Sequence changes in a nanobody designed against a YchJ-like protein

The target was a YchJ-like middle NTF2-like domain-containing protein.

Target sequence: MNCPCCSGKEYENCCELFHLNKELPKTTEELMRSRYAAFAMVLPEYLVDTTHSSTQKDNDFSDIEDWAKSNKWLKLEIVFAKANKVRFRAYYQDKQGEIYEHDELSTFVQENGKWFYVDGEFY

Starting nanobody, numbered sequentially along the chain: QVQLVESGGGMVQPGGSLRLSCAASGFTLSRYLMSWVRRAPGKGPEWVSTIFLPFLSRDYADSVKGRFTISRDNAKNTLYLQMNSLKPEDTALYYCAKGKGDSKYDFDYWGQGTQVTVSS

Co-folded model of the target and the binder:
């Protein structure tokens, strides 16, 4: 099965390693791809666990789960990944068939060897 | 029927703090792009901040970054704006707005607004 993160790798050799805690993402790009794949695989715990504590308190586990389930996750495009920033475009489709593009410049931080998502700027 | 009701405005001195609330009804707030927009006297609307749960994203206008924090309470279906270190230029009518799509500038519903006045 192709990984939902659009890396071209099999899921079991890509984001599944991160989702099962067998490895940690080494770069912000790897983390971003693993988080997109977590939306596609409906893994809200992974999304909460990889969100930095400074912004984590605003996250509702059940709301994340419901939103992930209600969309068809079409594509992830990494525009660039540099240091603690990733610019990406995510494409998804709602139940009415409407396609959306989410274009974001995301900010990450590394603490104790682990990368965390903080927030982003939308375009 | 969609409704957005802002509250929490008032008069404060420069350097003060206020917390704005926006109670939403008729839809689940957390499933939509939600924004704060303000309108200063004699000026058009200015985007302030947006929260978009699906990617756990928050964004701010440069003029408020580091001073304002957008948040929500899903149990109360309520959006918040914490405003610290307020300046006279923050004086405006503050509106809560529901996103129409995936653009932070495209809204289909607005509240009535709550007035914030920062003066010495």
């Amino acid at each position: 099965m192709n990984c939902p993160c659009c890396s071209g790798k099999e899921y079991e050799n890509c984001c599944e390693l991160f989702h099962l805690n067998k490895e940690l993402p080494k770069t912000t790009e790897e983390l971003m791809r693993s988080r997109y794949a977590a939306f596609a695989m409906v893994l809200p715990e992974y999304l909460v666990d990889t969100t930095h504590s400074s912004t984590q308190k605003d996250n509702d586990f059940s709301d994340i789960e419901d939103w992930a389930k209600s969309n068809k996750w079409l594509k992830l495009e990494i525009v660039f990944a540099k240091a603690n920033k990733v610019r990406f475009r995510a494409y998804y489709q709602d139940k009415q068939g409407e396609i959306y593009e989410h274009d974001e410049l995301s900010t990450f931080v590394q603490e104790n060897g682990k990368w965390f998502y903080v927030d982003g700027e939308f375009y | 029927q969609v409704q957005l009701v802002e509250s929490g405005g008032g008069m404060v001195q420069p350097g003060g703090s206020l917390r704005l609330s926006c109670a939403a009804s008729g839809f689940t707030l957390s499933r939509y792009l939600m924004s704060w927009v303000r309108r200063a006297p004699g000026k058009g609307p200015e985007w302030v901040s947006t929260i978009f749960l699906p990617f756990l994203s928050r964004d701010y206008a440069d003029s408020v970054k580091g001073r304002f924090t957008i948040s929500r309470d899903n149990a109360k279906n309520t959006l918040y704006l914490q405003m610290n270190s307020l300046k006279p230029e923050d004086t405006a009518l503050y509106y809560c707005a529901k996103g129409k799509g995936d653009s932070k500038y495209d809204f289909d519903y607005w509240g009535q607004g709550t007035q914030v006045t920062v003066s010495s």

All structures and effects on binding were computed rather than measured, and they may be mistaken.

The mutant combining Ser30Thr, Leu53Asp and Asp102Ile was predicted to weaken binding. In the parent sequence, Ser30 in CDR1 hydrogen-bonded to target Asp63, Leu53 in CDR2 lay against the same aspartate, and Asp102 in CDR3 contacted target Tyr100 and the Glu101 backbone. The mutant could not be placed reliably on the target. A new carboxylate beside target Asp63 may have been repelled, but the changes were not separated.

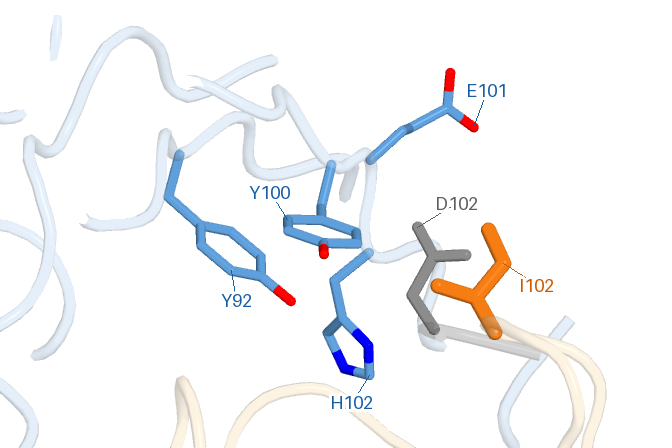
Asp102Ile, with the old side chain in gray, the new one in orange, and target Tyr92, Tyr100, Glu101 and His102 in blue. Dashes in these pictures mark polar contacts in a single prediction; the text follows the consensus of the predictions, so the two can differ.

Weaker binding was predicted for Leu53Gly, Ser57Lys and Arg58Phe together. These CDR2 changes removed the leucine next to target Asp63, a hydroxyl bonded to target Glu104 and Tyr117, and an arginine paired with target Asp58. Any of these losses could have mattered, and no dependable complex emerged to distinguish them.

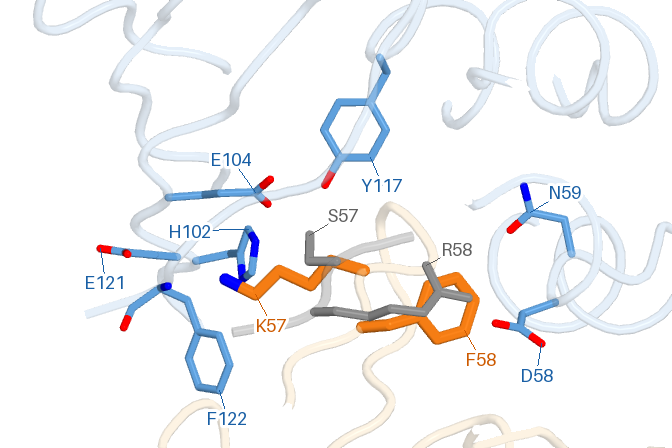
Ser57Lys and Arg58Phe near target Asp58, Glu104, Tyr117 and Phe122.

Ser30Arg, Arg31His and Phe55Tyr jointly weakened predicted binding. Binder Ser30 had bonded to target Asp63 and Arg31 had only grazed the target, whereas Phe55 in CDR2 sat among target Phe39, Trp73, Phe88, Ala90, Tyr92 and His102. This largely aromatic pocket may tolerate an added hydroxyl poorly, although the mutant's placement was uncertain and the CDR1 changes could also have contributed.

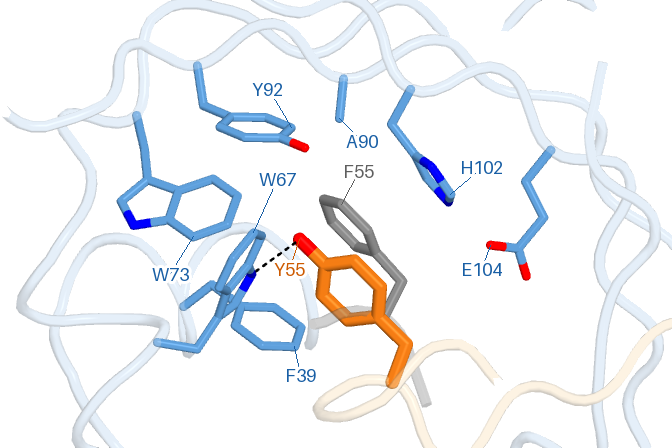
Phe55Tyr with target Phe39, Trp73, Ala90, Tyr92 and His102.

Arg58Asp alone was predicted to weaken binding. The parent arginine formed a salt bridge with target Asp58. The new contacts could not be established, but reversing the charge plausibly turned that attraction into repulsion.

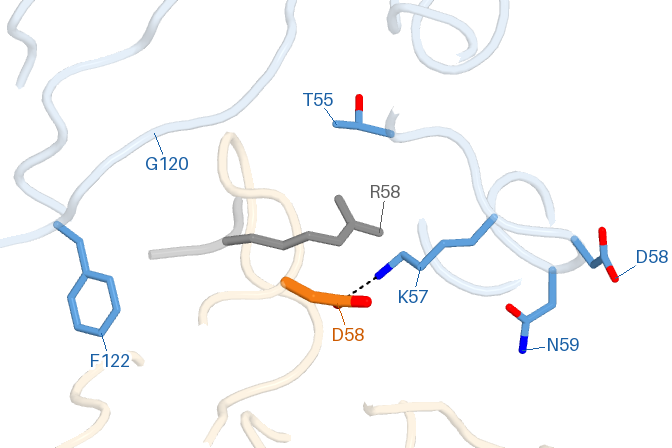
Binder Arg58Asp beside target Thr55, Lys57, Asp58 and Gly120.

In CDR3, Lys104Tyr lowered the predicted binding strength. The lysine had donated a hydrogen bond to the backbone of target Phe122. A rigid, neutral ring might not reproduce the interaction of a flexible amine, though the mutant gave no trustworthy structure with which to check this.

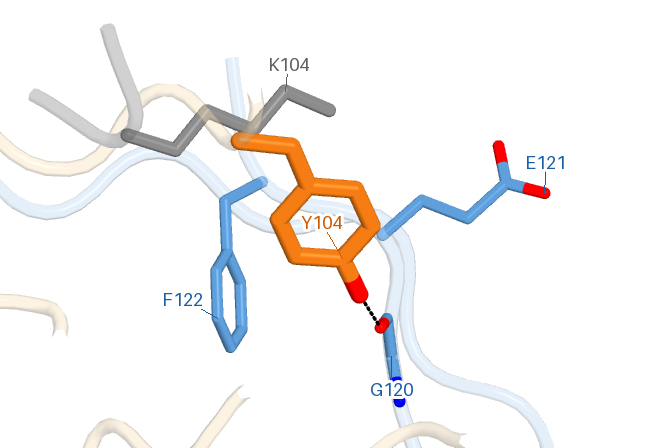
Lys104Tyr near target Gly120, Glu121 and Phe122.

For Pro54Glu, the prediction was weaker binding. The CDR2 proline had rested against target Trp67, and the glutamate's position was unresolved. Proline offers a compact nonpolar surface and restrains the backbone, and a flexible, charged residue probably supplied neither property.

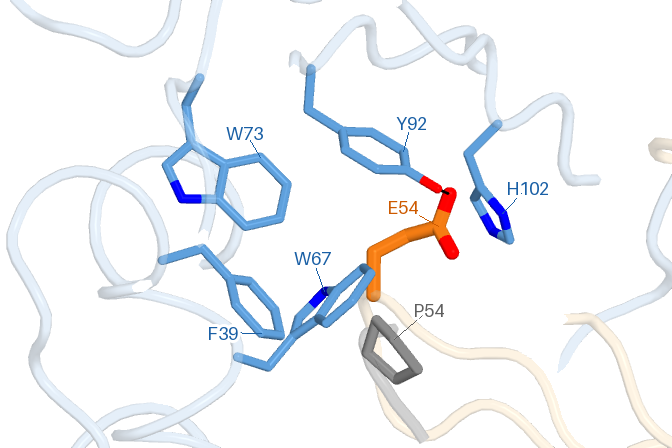
Pro54Glu with target Phe39, Trp67, Trp73 and Tyr92.

Phe107Tyr left predicted binding essentially unchanged. Neither residue at this CDR3 position made a persistent contact with the target, which probably explained why the hydroxyl mattered little. The starting nanobody remained the parent sequence.

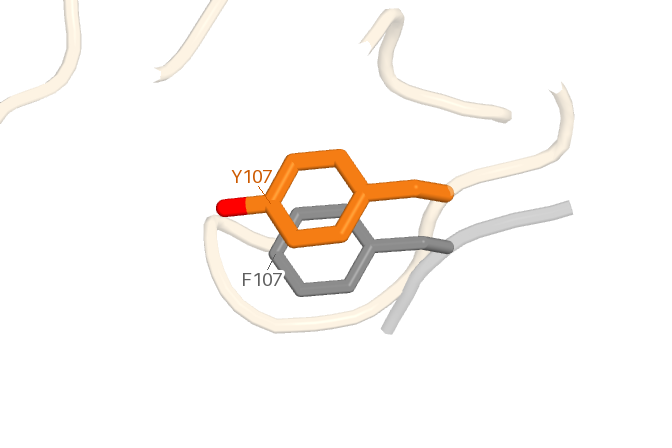
Phe107Tyr, with no target residue near enough to be drawn.

The mutant carrying Ser30Ile, Leu53Met and Ser57Thr was predicted to strengthen binding and became the parent sequence. Ile30 packed against target Asp63 in place of the serine's hydrogen bond. Met53 reached target Ile64 and Trp67, further along the helix than the leucine's partner, Asp63. Thr57 kept the hydrogen bonds to target Glu104 and Tyr117 and the contact with Phe122, while adding packing against Glu104 and Gly120.

Nearby, binder Pro54 gained a backbone hydrogen bond to target Trp67 and a contact with Tyr92, and binder Leu56 exchanged target Asn59 for Phe39. Fuller packing with the hydroxyl at 57 preserved was a plausible explanation, but no single change could be credited.

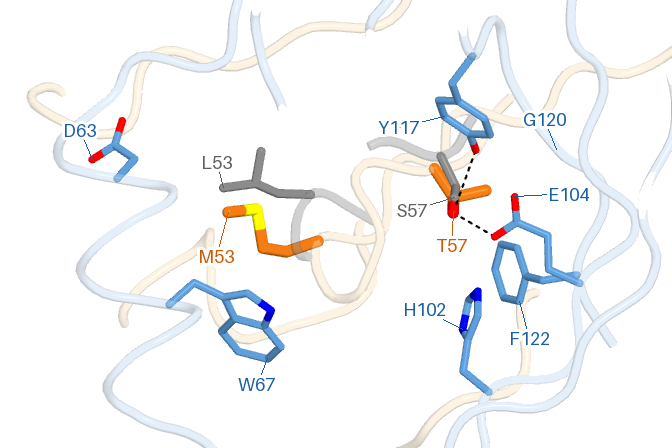
Ser57Thr and Leu53Met with target Asp63, Trp67, Glu104, Tyr117 and Gly120.

Met53Val was predicted to weaken binding greatly. The methionine had lain against target Ile64 and Trp67, whereas the valine mutant had no well-defined binding mode. Nonpolar character alone seemed insufficient, since a short, beta-branched side chain may not reach the helix as methionine and leucine did.

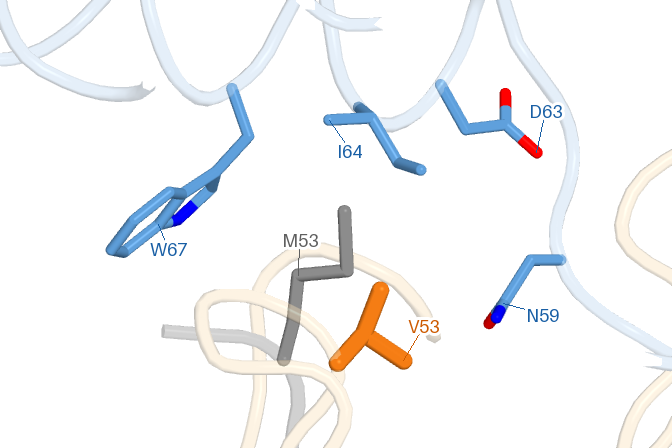
Met53Val beside target Asn59, Asp63, Ile64 and Trp67.

Predicted binding weakened with Arg58Thr. The threonine retained the main-chain hydrogen bond to target Gly120, but lost the arginine's salt bridge with target Asp58 and its packing against Thr55. Together with the aspartate mutant, this suggested that the long, positive side chain was useful in itself, since even a neutral replacement carried a cost.

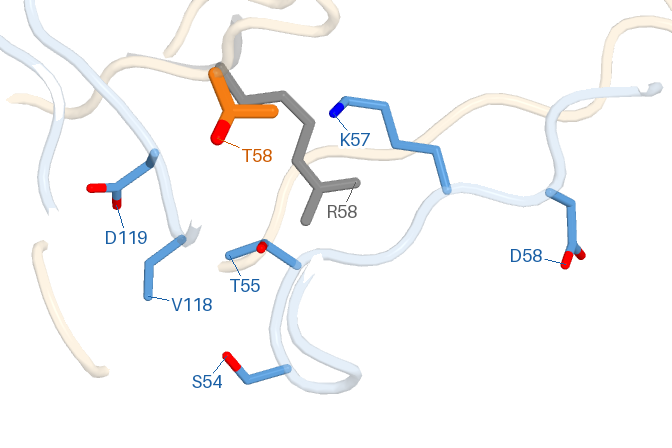
Binder Arg58Thr near target Thr55, Lys57, Asp58 and Asp119.

Phe52Ile strengthened predicted binding and was carried forward. In CDR2, the phenylalanine had touched target His102 and Phe122, and the isoleucine kept only Phe122. Binder Asp59 gained packing against target Gly120, while hydrogen bonds from binder Pro54 to target Trp67 and from binder Arg72 to target Asn59 disappeared. These contacts did not readily explain the improvement.

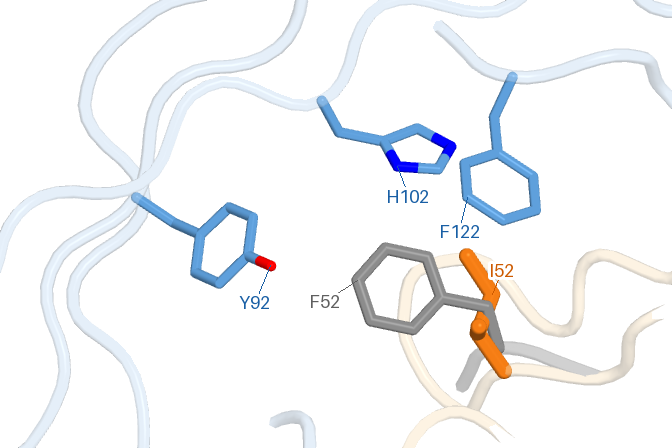
Phe52Ile with target Tyr92, His102 and Phe122.

Together, Met53Asn, Leu56His and Arg58His were predicted to weaken binding severely. In the parent sequence, Met53 covered target Asp63, Ile64 and Trp67, binder Leu56 met target Phe39, Asn59 and Ile64, and binder Arg58 paired with target Asp58. No credible arrangement was found for the mutant. Polar groups on a mostly nonpolar patch and loss of the salt bridge could both have contributed.

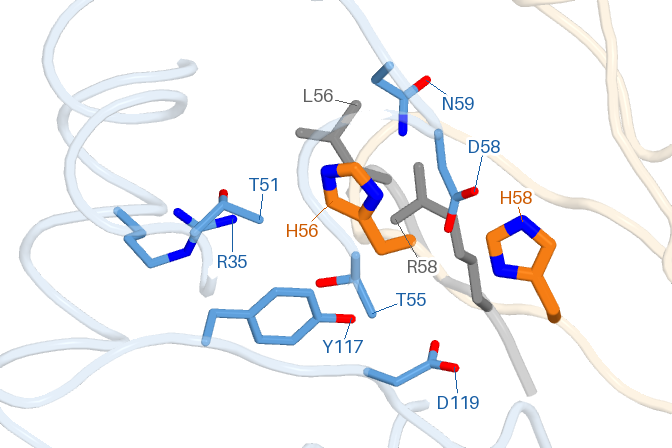
Leu56His and Arg58His near target Arg35, Thr55, Asp58, Asn59 and Tyr117.

With Pro54Phe, predicted binding fell sharply. The proline had fitted against target Trp67 and Tyr92, and the phenylalanine's contacts could not be assigned. Because both a charged and an aromatic replacement fared worse, the position probably depended on proline's small size or its constraint on the loop.

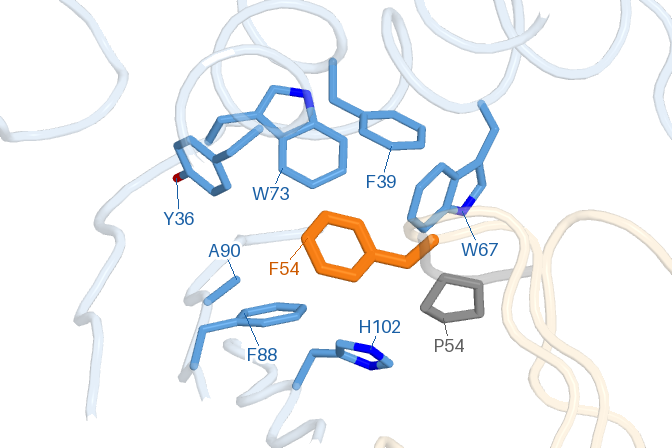
Pro54Phe among target Tyr36, Phe39, Trp67 and Trp73.

Leu56Lys caused a large loss of predicted binding strength. The leucine had nestled against target Phe39, Asn59 and Ile64. Although the mutant complex was too uncertain to interpret, burying a charge against the phenylalanine and isoleucine would be expected to be costly.

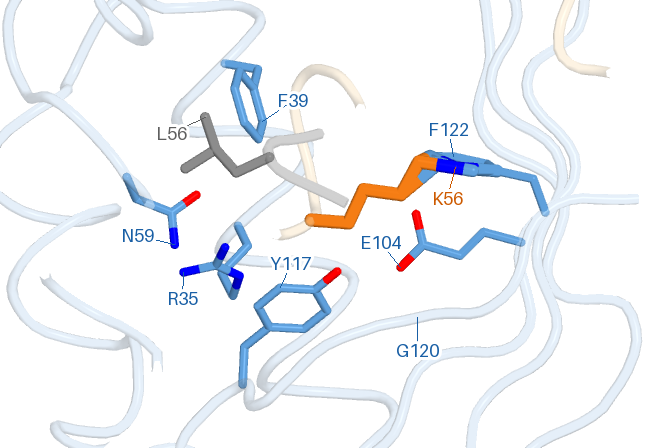
Leu56Lys with target Arg35, Phe39, Asn59 and Glu104.

Asp102Tyr was predicted to strengthen binding, and the change was kept. In this parent sequence the aspartate only brushed target Phe122, whereas the tyrosine packed against target Tyr100. Contact between the aromatic rings probably gave CDR3 a better hold. The earlier isoleucine at this position had accompanied other changes, so it did not show whether a ring was required.

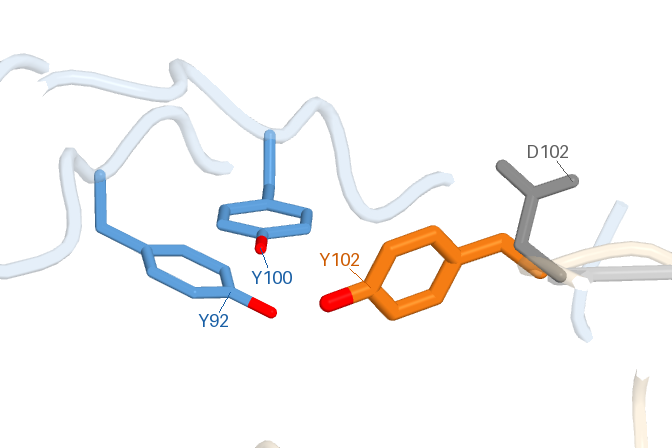
Asp102Tyr beside target Tyr92 and Tyr100.

The best design overall carried Ser30Ile, Phe52Ile, Leu53Met, Ser57Thr and Asp102Tyr. It was predicted to bind far more strongly than the starting nanobody, although confidence in its modelled interface was moderate.

Final sequence: QVQLVESGGGMVQPGGSLRLSCAASGFTLIRYLMSWVRRAPGKGPEWVSTIIMPFLTRDYADSVKGRFTISRDNAKNTLYLQMNSLKPEDTALYYCAKGKGYSKYDFDYWGQGTQVTVSS

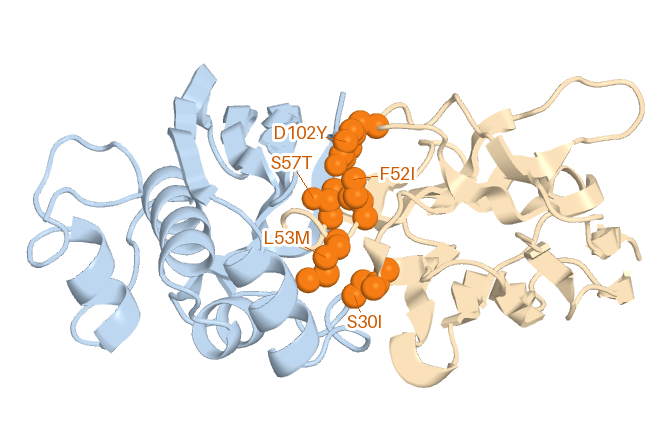
The whole final complex, with the target in pale blue, the binder in pale orange and the side chains that differ from the start as orange spheres.

The predictions favored a binder whose CDR2 laid nonpolar side chains across the target's aromatic pocket and adjoining helix. These were a long, flexible methionine at 53 against target Ile64 and Trp67, proline at 54 against Trp67 and Tyr92, and leucine at 56 against Phe39 and Ile64. Binder Phe55 filled the pocket itself, although it was never changed alone. Polar contacts followed, with a small hydroxyl-bearing residue at 57 for target Glu104 and Tyr117, and arginine at 58 for target Asp58.

Around this core, the predictions preferred isoleucine to phenylalanine at 52 beside target Phe122, tyrosine to aspartate at 102 against target Tyr100, and lysine to tyrosine at 104 near the target Phe122 backbone. Isoleucine at 30 and threonine at 57 were supported only as part of a combination. The changes to avoid, by these predictions, were shortening residue 53, placing bulk or negative charge at 54, introducing positive charge at 56, and removing the positive side chains at 58 or 104.